Scientist: The target is bacterial Cmr5, a type III-B CRISPR-associated protein: MATLEQRRARFALEKIDTVKGAGDKGKYKTQLLKLPARLHSNGLGQTVAFYLSAGSEKPEARICGWIEEWLRQRIDLQGRGLLGCIVGESAGEAAEATYRAASAEARALAVWLKRFAEAFIAGEGEQT

The starting binder is a nanobody, numbered sequentially along its chain: EVQLVESGGGLVQAGGSLRLSCVASGIDIADVFLAWYRQPPGNERDWVATILDDFITYADSVKGRFTVSRDNAKNTLYLQMNSLEPEDTATYYCWDWFTEIWGQGTLVTVSS

This is the structural model for those sequences.
Amino acid sequence: MATLEQRRARFALEKIDTVKGAGDKGKYKTQLLKLPARLHSNGLGQTVAFYLSAGSEKPEARICGWIEEWLRQRIDLQGRGLLGCIVGESAGEAAEATYRAASAEARALAVWLKRFAEAFIAGEGEQT
Amino acid sequence: EVQLVESGGGLVQAGGSLRLSCVASGIDIADVFLAWYRQPPGNERDWVATILDDFITYADSVKGRFTVSRDNAKNTLYLQMNSLEPEDTATYYCWDWFTEIWGQGTLVTVSS
């Protein structure tokens, strides 16, 4: 029986596997290595907004898509996109609880994404 | 207590085959997230292959030559290595991503 941690790790592994042989794998590695710190320092909303500004074909936007896909499996986003849910106008307790849950799940996923990027994406992922 | 014990290493000629085993104890291998790593002499440990549930992925350097399999009844992970080359010479380790336990390793030497 798969635990939540196993399912989270499986999801992250599958996503890393799709990019570990790509021509732009180094760009993925750079962003994935930075992702946990960005979520910690800037929060989910600012991180998502930054990544989406890079363009839909860029690694940043693809990584944001992975986070949204995972969160839709874990949290009811009520038909909105991740950004719409984050910048949601409501001041209710439910909106704050949803944001906290999404932030916690995104951070937990990012830990596995970083671990797998370090382990499975060959080459240097550092630099700016 | 969780333990991983590798075996099956030895000396083999280039082009040959070898099968490594990783026997798990203290944990059900069906519930673990296992990987094979190798450490060539004087170098850092390199990832070889990973299995989680039915998902298996390989490093590019071994894809097509190495095969991972699992026998749940024997609580054992296998690494079948074919078409061995001298650069495959290394100590091979089994690793569990959840417990972060390493085995003690088994040496594979591929001679020309």

How does it sit?

Colleague: Every structure and binding effect here comes from computation, not measurement. The nanobody lies across two helical stretches of the target. CDR2 covers the target's Ala9 to Asp17, with acidic side chains meeting Arg10. CDR3 rests against the target's Trp112 to Phe120 and also reaches Glu5 and Gln6. Binder Phe33, in CDR1, spans both stretches, while framework Trp47 meets the target's Lys20 and Phe120.

Scientist: Binder Glu100, in CDR3, forms a salt bridge with the target's Arg115. What does Glu100→Asp do?

Colleague: Predicted affinity falls, so the starting design remains the reference. The variant cannot be placed reliably. Aspartate keeps the charge but is one carbon shorter, and may struggle to reach the arginine.

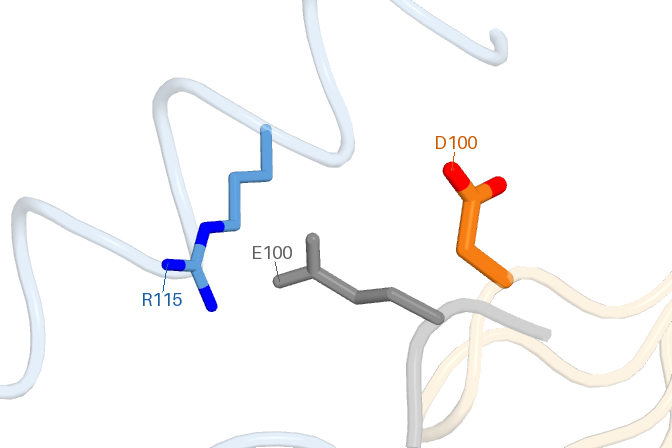
Glu100→Asp beside the target's Arg115, with the old side chain gray, the new one orange and target residues blue. Dashes in these pictures mark polar contacts in a single prediction; only those that persist from model to model count as bonds in the text.

Scientist: And Thr50→Asp/Asp54→Glu, in CDR2? Thr50 grazes the target's Leu13 and Phe120, while Asp54 pairs with Arg10.

Colleague: That is a poorer predicted binder, with an uncertain position. A charge beside two hydrophobic residues could be costly, but the replacements' effects cannot be separated.

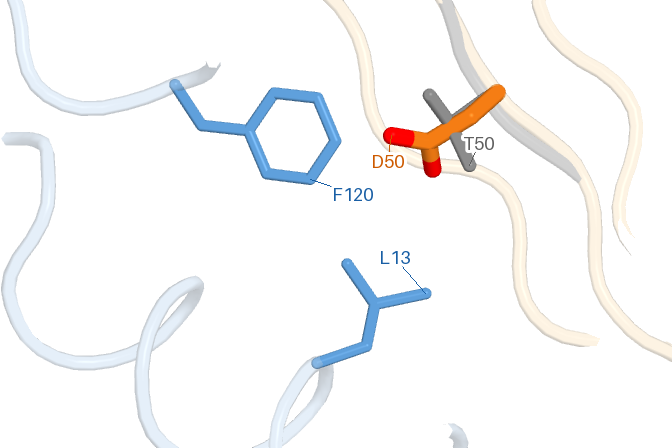
Thr50→Asp near the target's Leu13 and Phe120, with the variant laid onto the earlier design's pose.

Scientist: Binder Asp31, in CDR1, hydrogen-bonds through backbone to the target's Gln6. Phe98, in CDR3, lies against Glu5, Gln6, Ala9 and Trp112. What about Asp31→Tyr/Phe98→Leu?

Colleague: The modelled interface deteriorates, and no dependable arrangement emerges. Leucine may cover that patch less well than a flat ring, though the tyrosine could also be responsible.

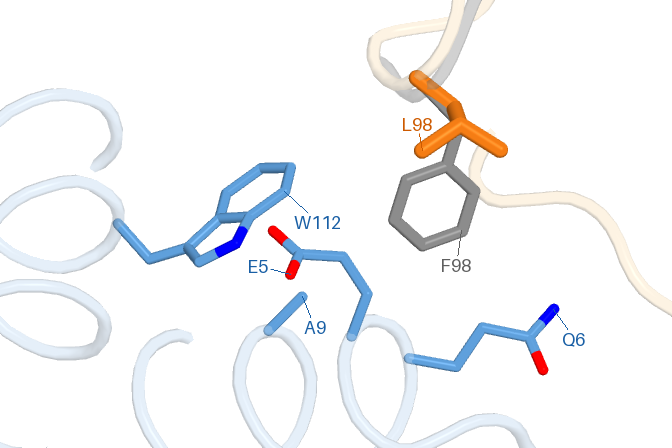
Phe98→Leu with the target's Glu5, Gln6, Ala9 and Trp112, the variant overlaid on the earlier design's pose.

Scientist: Phe55, in CDR2, rests along the target's Arg10, Leu13, Glu14 and Asp17. How does Phe55→Trp fare?

Colleague: It is expected to hurt, and its contacts are uncertain. Phenylalanine probably fits between the leucine and the carbon stems of the charged residues, where a double ring may be too bulky.

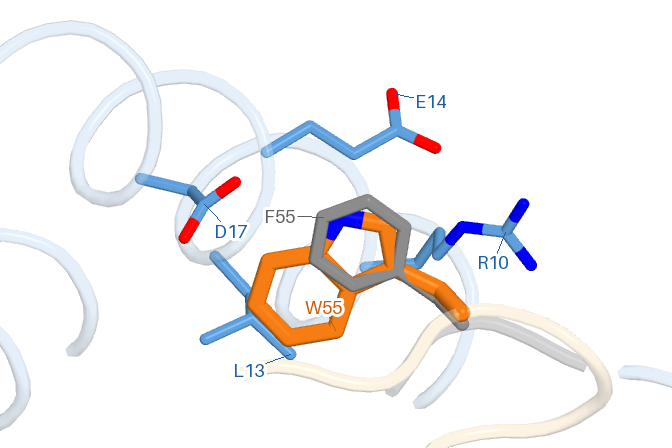
Phe55→Trp superimposed on the earlier design's pose, with the target's Arg10, Leu13, Glu14 and Asp17.

Scientist: Thr99, in CDR3, has no lasting contact with the target. What happens with Thr99→Gln?

Colleague: Predicted affinity rises, and this variant becomes the reference. Gln99 has no lasting contact either. Elsewhere, binder Thr50 settles against the target's Leu13, and Asp31 loses its hydrogen bond to Gln6. An indirect effect on loop shape is possible, but the contacts offer no clear explanation.

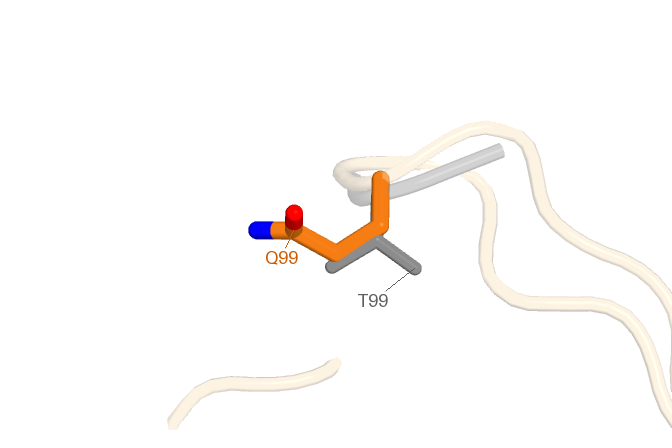
Thr99→Gln, with no target residue close enough to be drawn.

Scientist: Binder Asp31 now only brushes the target's Gln6, and Phe98 still meets Glu5, Gln6, Ala9 and Trp112. What of Asp31→Tyr/Phe98→Tyr?

Colleague: It is a much poorer predicted binder, without a trustworthy placement. The added hydroxyl at 98 might crowd the patch. Both paired variants contain Tyr31, however, so neither isolates a cause.

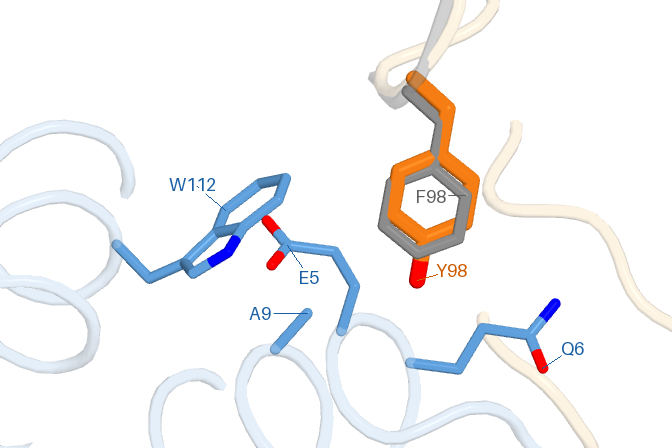
Phe98→Tyr with the target's Glu5, Gln6, Ala9 and Trp112.

Scientist: Leu52, in CDR2, sits against the target's Ala9 and Arg10. And Leu52→Met?

Colleague: The modelled interface deteriorates sharply, leaving the binder's position unclear. Methionine is also hydrophobic, but longer and more flexible, which suggests that shape matters here.

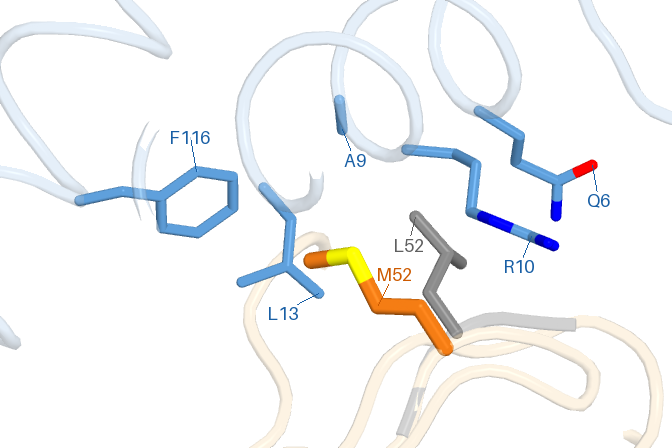
Leu52→Met amid the target's Gln6, Ala9, Arg10, Leu13 and Phe116.

Scientist: What about Phe98→Ile alone, at the binder ring touching the target's Glu5, Gln6, Ala9 and Trp112?

Colleague: Predicted affinity falls steeply, and the variant finds no convincing fit. This time the effect belongs to position 98. A branched side chain probably cannot reproduce the flat surface phenylalanine offers the target's tryptophan and neighbouring helix.

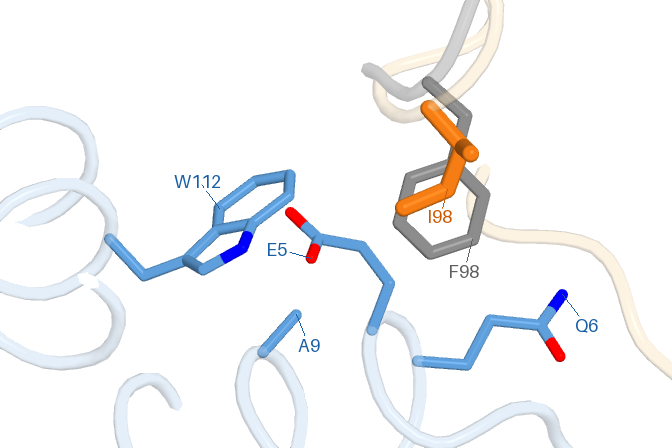
Phe98→Ile with the target's Glu5, Gln6, Ala9 and Trp112.

Scientist: Return to binder Leu52, against the target's Ala9 and Arg10. How does Leu52→Ile compare?

Colleague: It is expected to hurt. Ile52 keeps both contacts and adds the target's Gln6, which also gains a backbone hydrogen bond with binder Val32. But binder Trp47 and Tyr58 lose the target's Lys20, and Phe55 loses Asp17. Branching nearer the backbone may tilt the nanobody, trading one edge of the interface for the other.

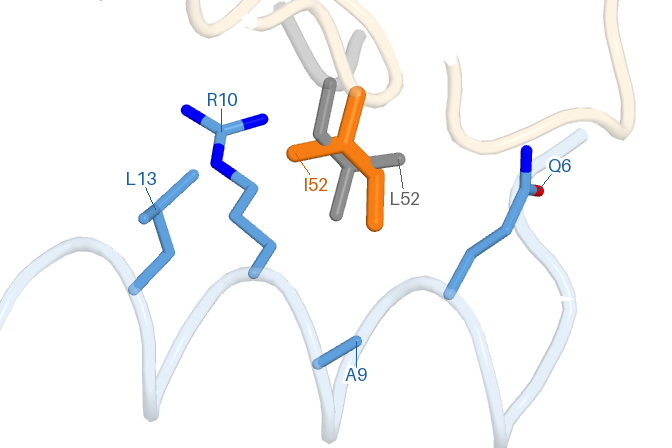
Leu52→Ile with the target's Gln6, Ala9, Arg10 and Leu13.

Scientist: And Phe55→His, where the binder lies along the target's Arg10, Leu13, Glu14 and Asp17?

Colleague: That gives a far poorer predicted binder, with no reliable contacts to read. Despite the charged surroundings, a smaller, polar ring probably makes a worse cover for Leu13.

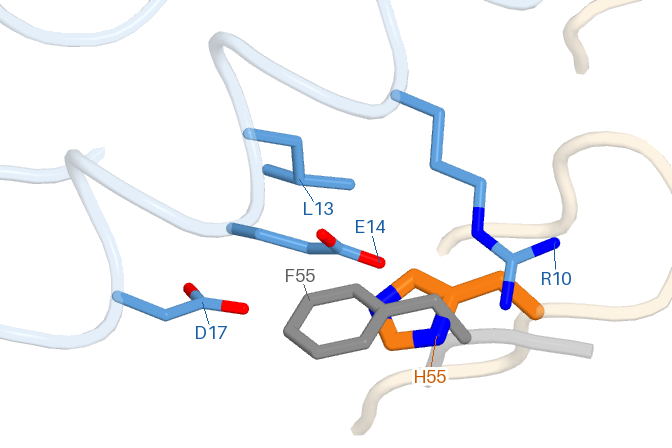
Phe55→His with the target's Arg10, Leu13, Glu14 and Asp17.

Scientist: What does Asp31→Thr do to the binder's glancing contact with the target's Gln6?

Colleague: Predicted affinity is essentially unchanged, and the reference keeps aspartate. Thr31 makes a backbone hydrogen bond to Gln6. Such a bond need not depend on a particular side chain, and restoring it seems to add little.

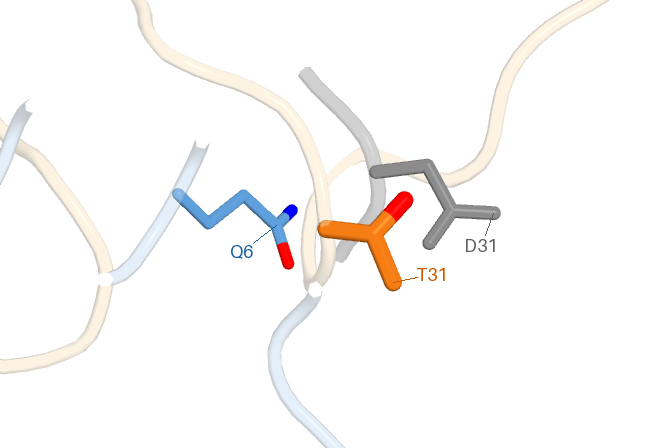
Asp31→Thr beside the target's Gln6.

Scientist: Val32, in CDR1, has no persistent target contact, while Asp53, in CDR2, forms a salt bridge with the target's Arg10. What about Val32→Ser/Asp53→Glu?

Colleague: The modelled interface improves, so both join Gln99 in the reference. Glu53 keeps the salt bridge, Ser32 makes no persistent contact, and Asp31 regains its backbone bond to the target's Gln6. Glutamate may reach the arginine more comfortably, or serine may ease CDR1 into place. Neither can take the credit alone.

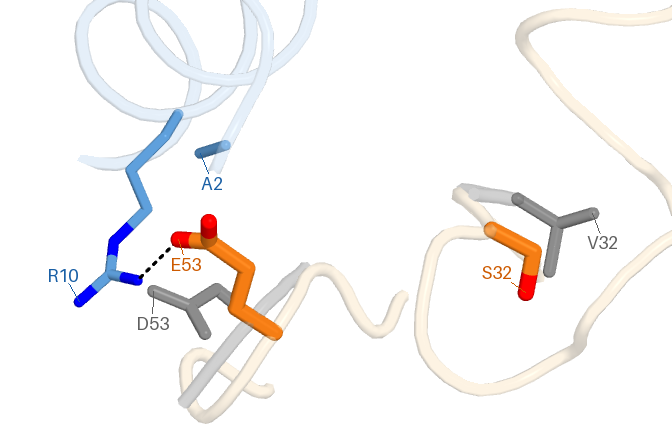
Val32→Ser/Asp53→Glu with the target's Ala2 and Arg10.

Scientist: Binder Phe55 still covers the target's Arg10, Leu13, Glu14 and Asp17. How does Phe55→Ile do?

Colleague: Predicted affinity falls a long way, and the placement becomes doubtful. Being hydrophobic is apparently not enough, as isoleucine lacks the ring's reach and flat face.

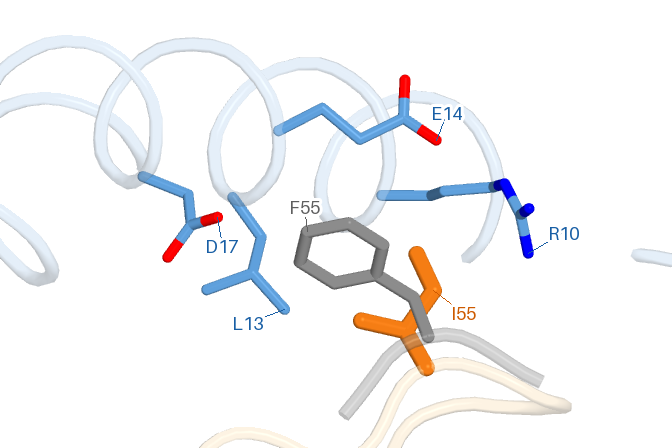
Phe55→Ile with the target's Arg10, Leu13, Glu14 and Asp17.

Scientist: Trp97, in CDR3, contacts the target's Trp112, Arg115, Phe116, Ala119 and Phe120, with a backbone hydrogen bond to Arg115. What follows from Trp97→Phe?

Colleague: It is expected to hurt badly. Phe97 keeps the hydrogen bond and the three aromatic neighbours but no longer lies against Arg115 or Ala119. Binder Thr50 also loses the target's Leu13. This broad hydrophobic patch seems to need the larger ring system.

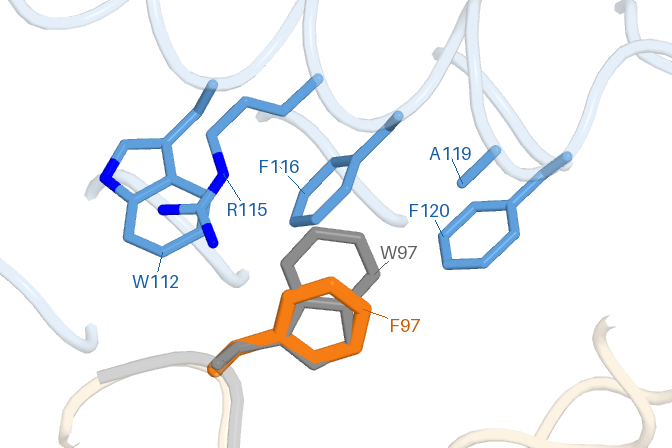
Trp97→Phe with the target's Trp112, Arg115, Phe116, Ala119 and Phe120.

Scientist: And Phe55→Trp in the current reference, at the same stretch of the target's Arg10, Leu13, Glu14 and Asp17?

Colleague: The modelled interface deteriorates severely, again with no settled arrangement. Larger, more polar and non-aromatic replacements all lose, suggesting a close match to phenylalanine's size and character.

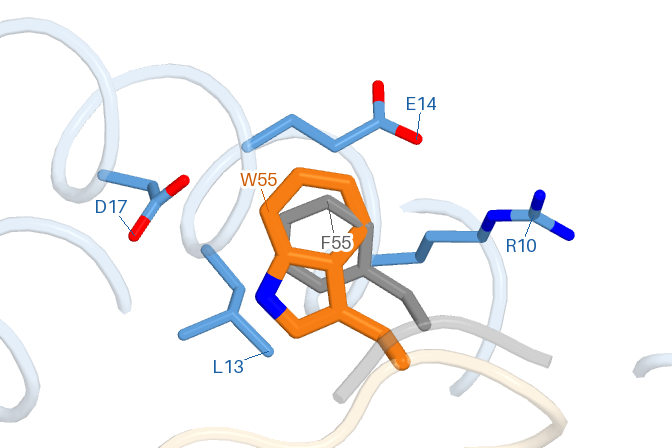
Phe55→Trp with the target's Arg10, Leu13, Glu14 and Asp17.

Scientist: Phe33, in CDR1, touches the target's Ala9, Leu13, Trp112 and Phe116. What about Phe33→Leu?

Colleague: It is a better predicted binder and becomes the reference. Leu33 keeps Trp112 and Phe116 while giving up Ala9 and Leu13. Those lost contacts don't explain the gain, though a smaller side chain might relieve crowding between the helices.

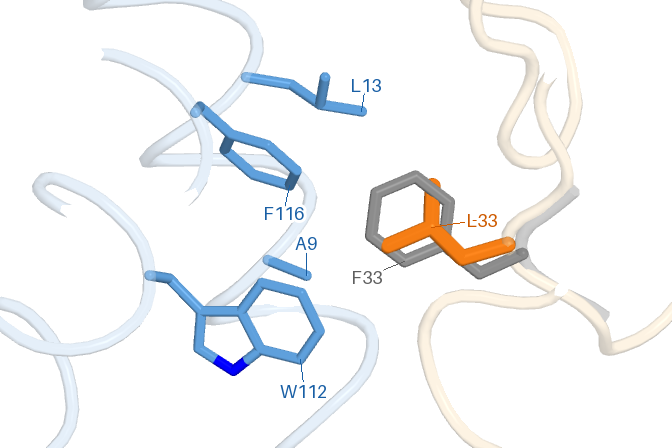
Phe33→Leu with the target's Ala9, Leu13, Trp112 and Phe116.

Scientist: Binder Thr50 rests on the target's Leu13 and Phe120, and Leu52 on Ala9 and Arg10. How does Thr50→Ile/Leu52→Pro turn out?

Colleague: Predicted affinity falls sharply. Ile50 adds the target's Phe116, and Pro52 exchanges Ala9 for Leu13. Binder Glu53 reaches Ala2, and backbone bonds to Gln6 shift from binder Asp31 to Ala30 and Ser32. Meanwhile, Leu33 loses the target's Phe116, and Tyr58 its bond to Lys20. Proline may reshape CDR2, or isoleucine may crowd Leu33; the pair leaves that open.

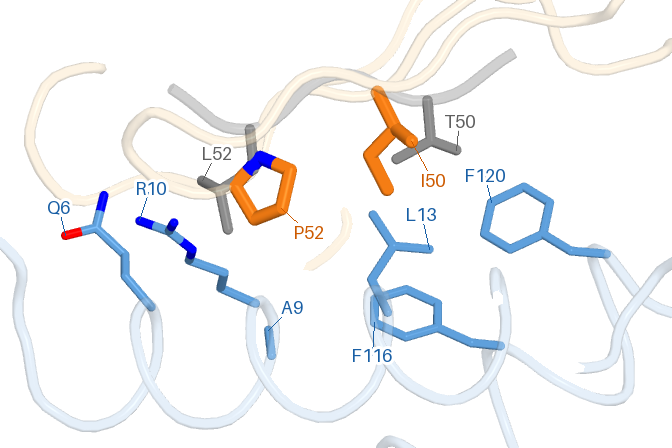
Thr50→Ile/Leu52→Pro with the target's Gln6, Ala9, Arg10, Leu13, Phe116 and Phe120.

Scientist: Which design comes out best overall?

Colleague: The one carrying Val32→Ser/Phe33→Leu/Asp53→Glu/Thr99→Gln. It is a far better predicted binder than the start, although its modelled interface is only moderately certain. Its sequence is: EVQLVESGGGLVQAGGSLRLSCVASGIDIADSLLAWYRQPPGNERDWVATILEDFITYADSVKGRFTVSRDNAKNTLYLQMNSLEPEDTATYYCWDWFQEIWGQGTLVTVSS

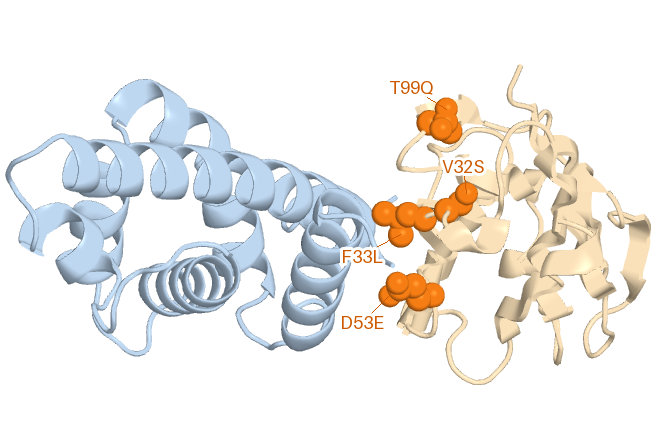
The final complex, with the target pale blue, the binder pale orange and side chains that differ from the start as orange spheres.

Scientist: So what does this target want from a binder?

Colleague: The predictions favor tryptophan at binder position 97, against the target's Trp112 to Phe120 patch, and phenylalanines at 55 and 98, along the helix bearing Ala9 and Leu13. Leucine suits 52, and beats phenylalanine at 33. Acidic side chains meet the arginines: Glu53 and Asp54 at the target's Arg10, and Glu100 at Arg115. At the edge, binder Thr57 hydrogen-bonds to the target's Asp17, while Trp47, Tyr58 and Asp60 hold Lys20. Gln99 is favored without a steady contact, and position 31 accepts aspartate or threonine.

The predictions argue against shrinking Trp97, shortening Glu100, or swapping Phe55, Phe98 or Leu52 even for similar residues. They also caution against chasing new contacts near the target's Gln6 at the expense of those at Lys20.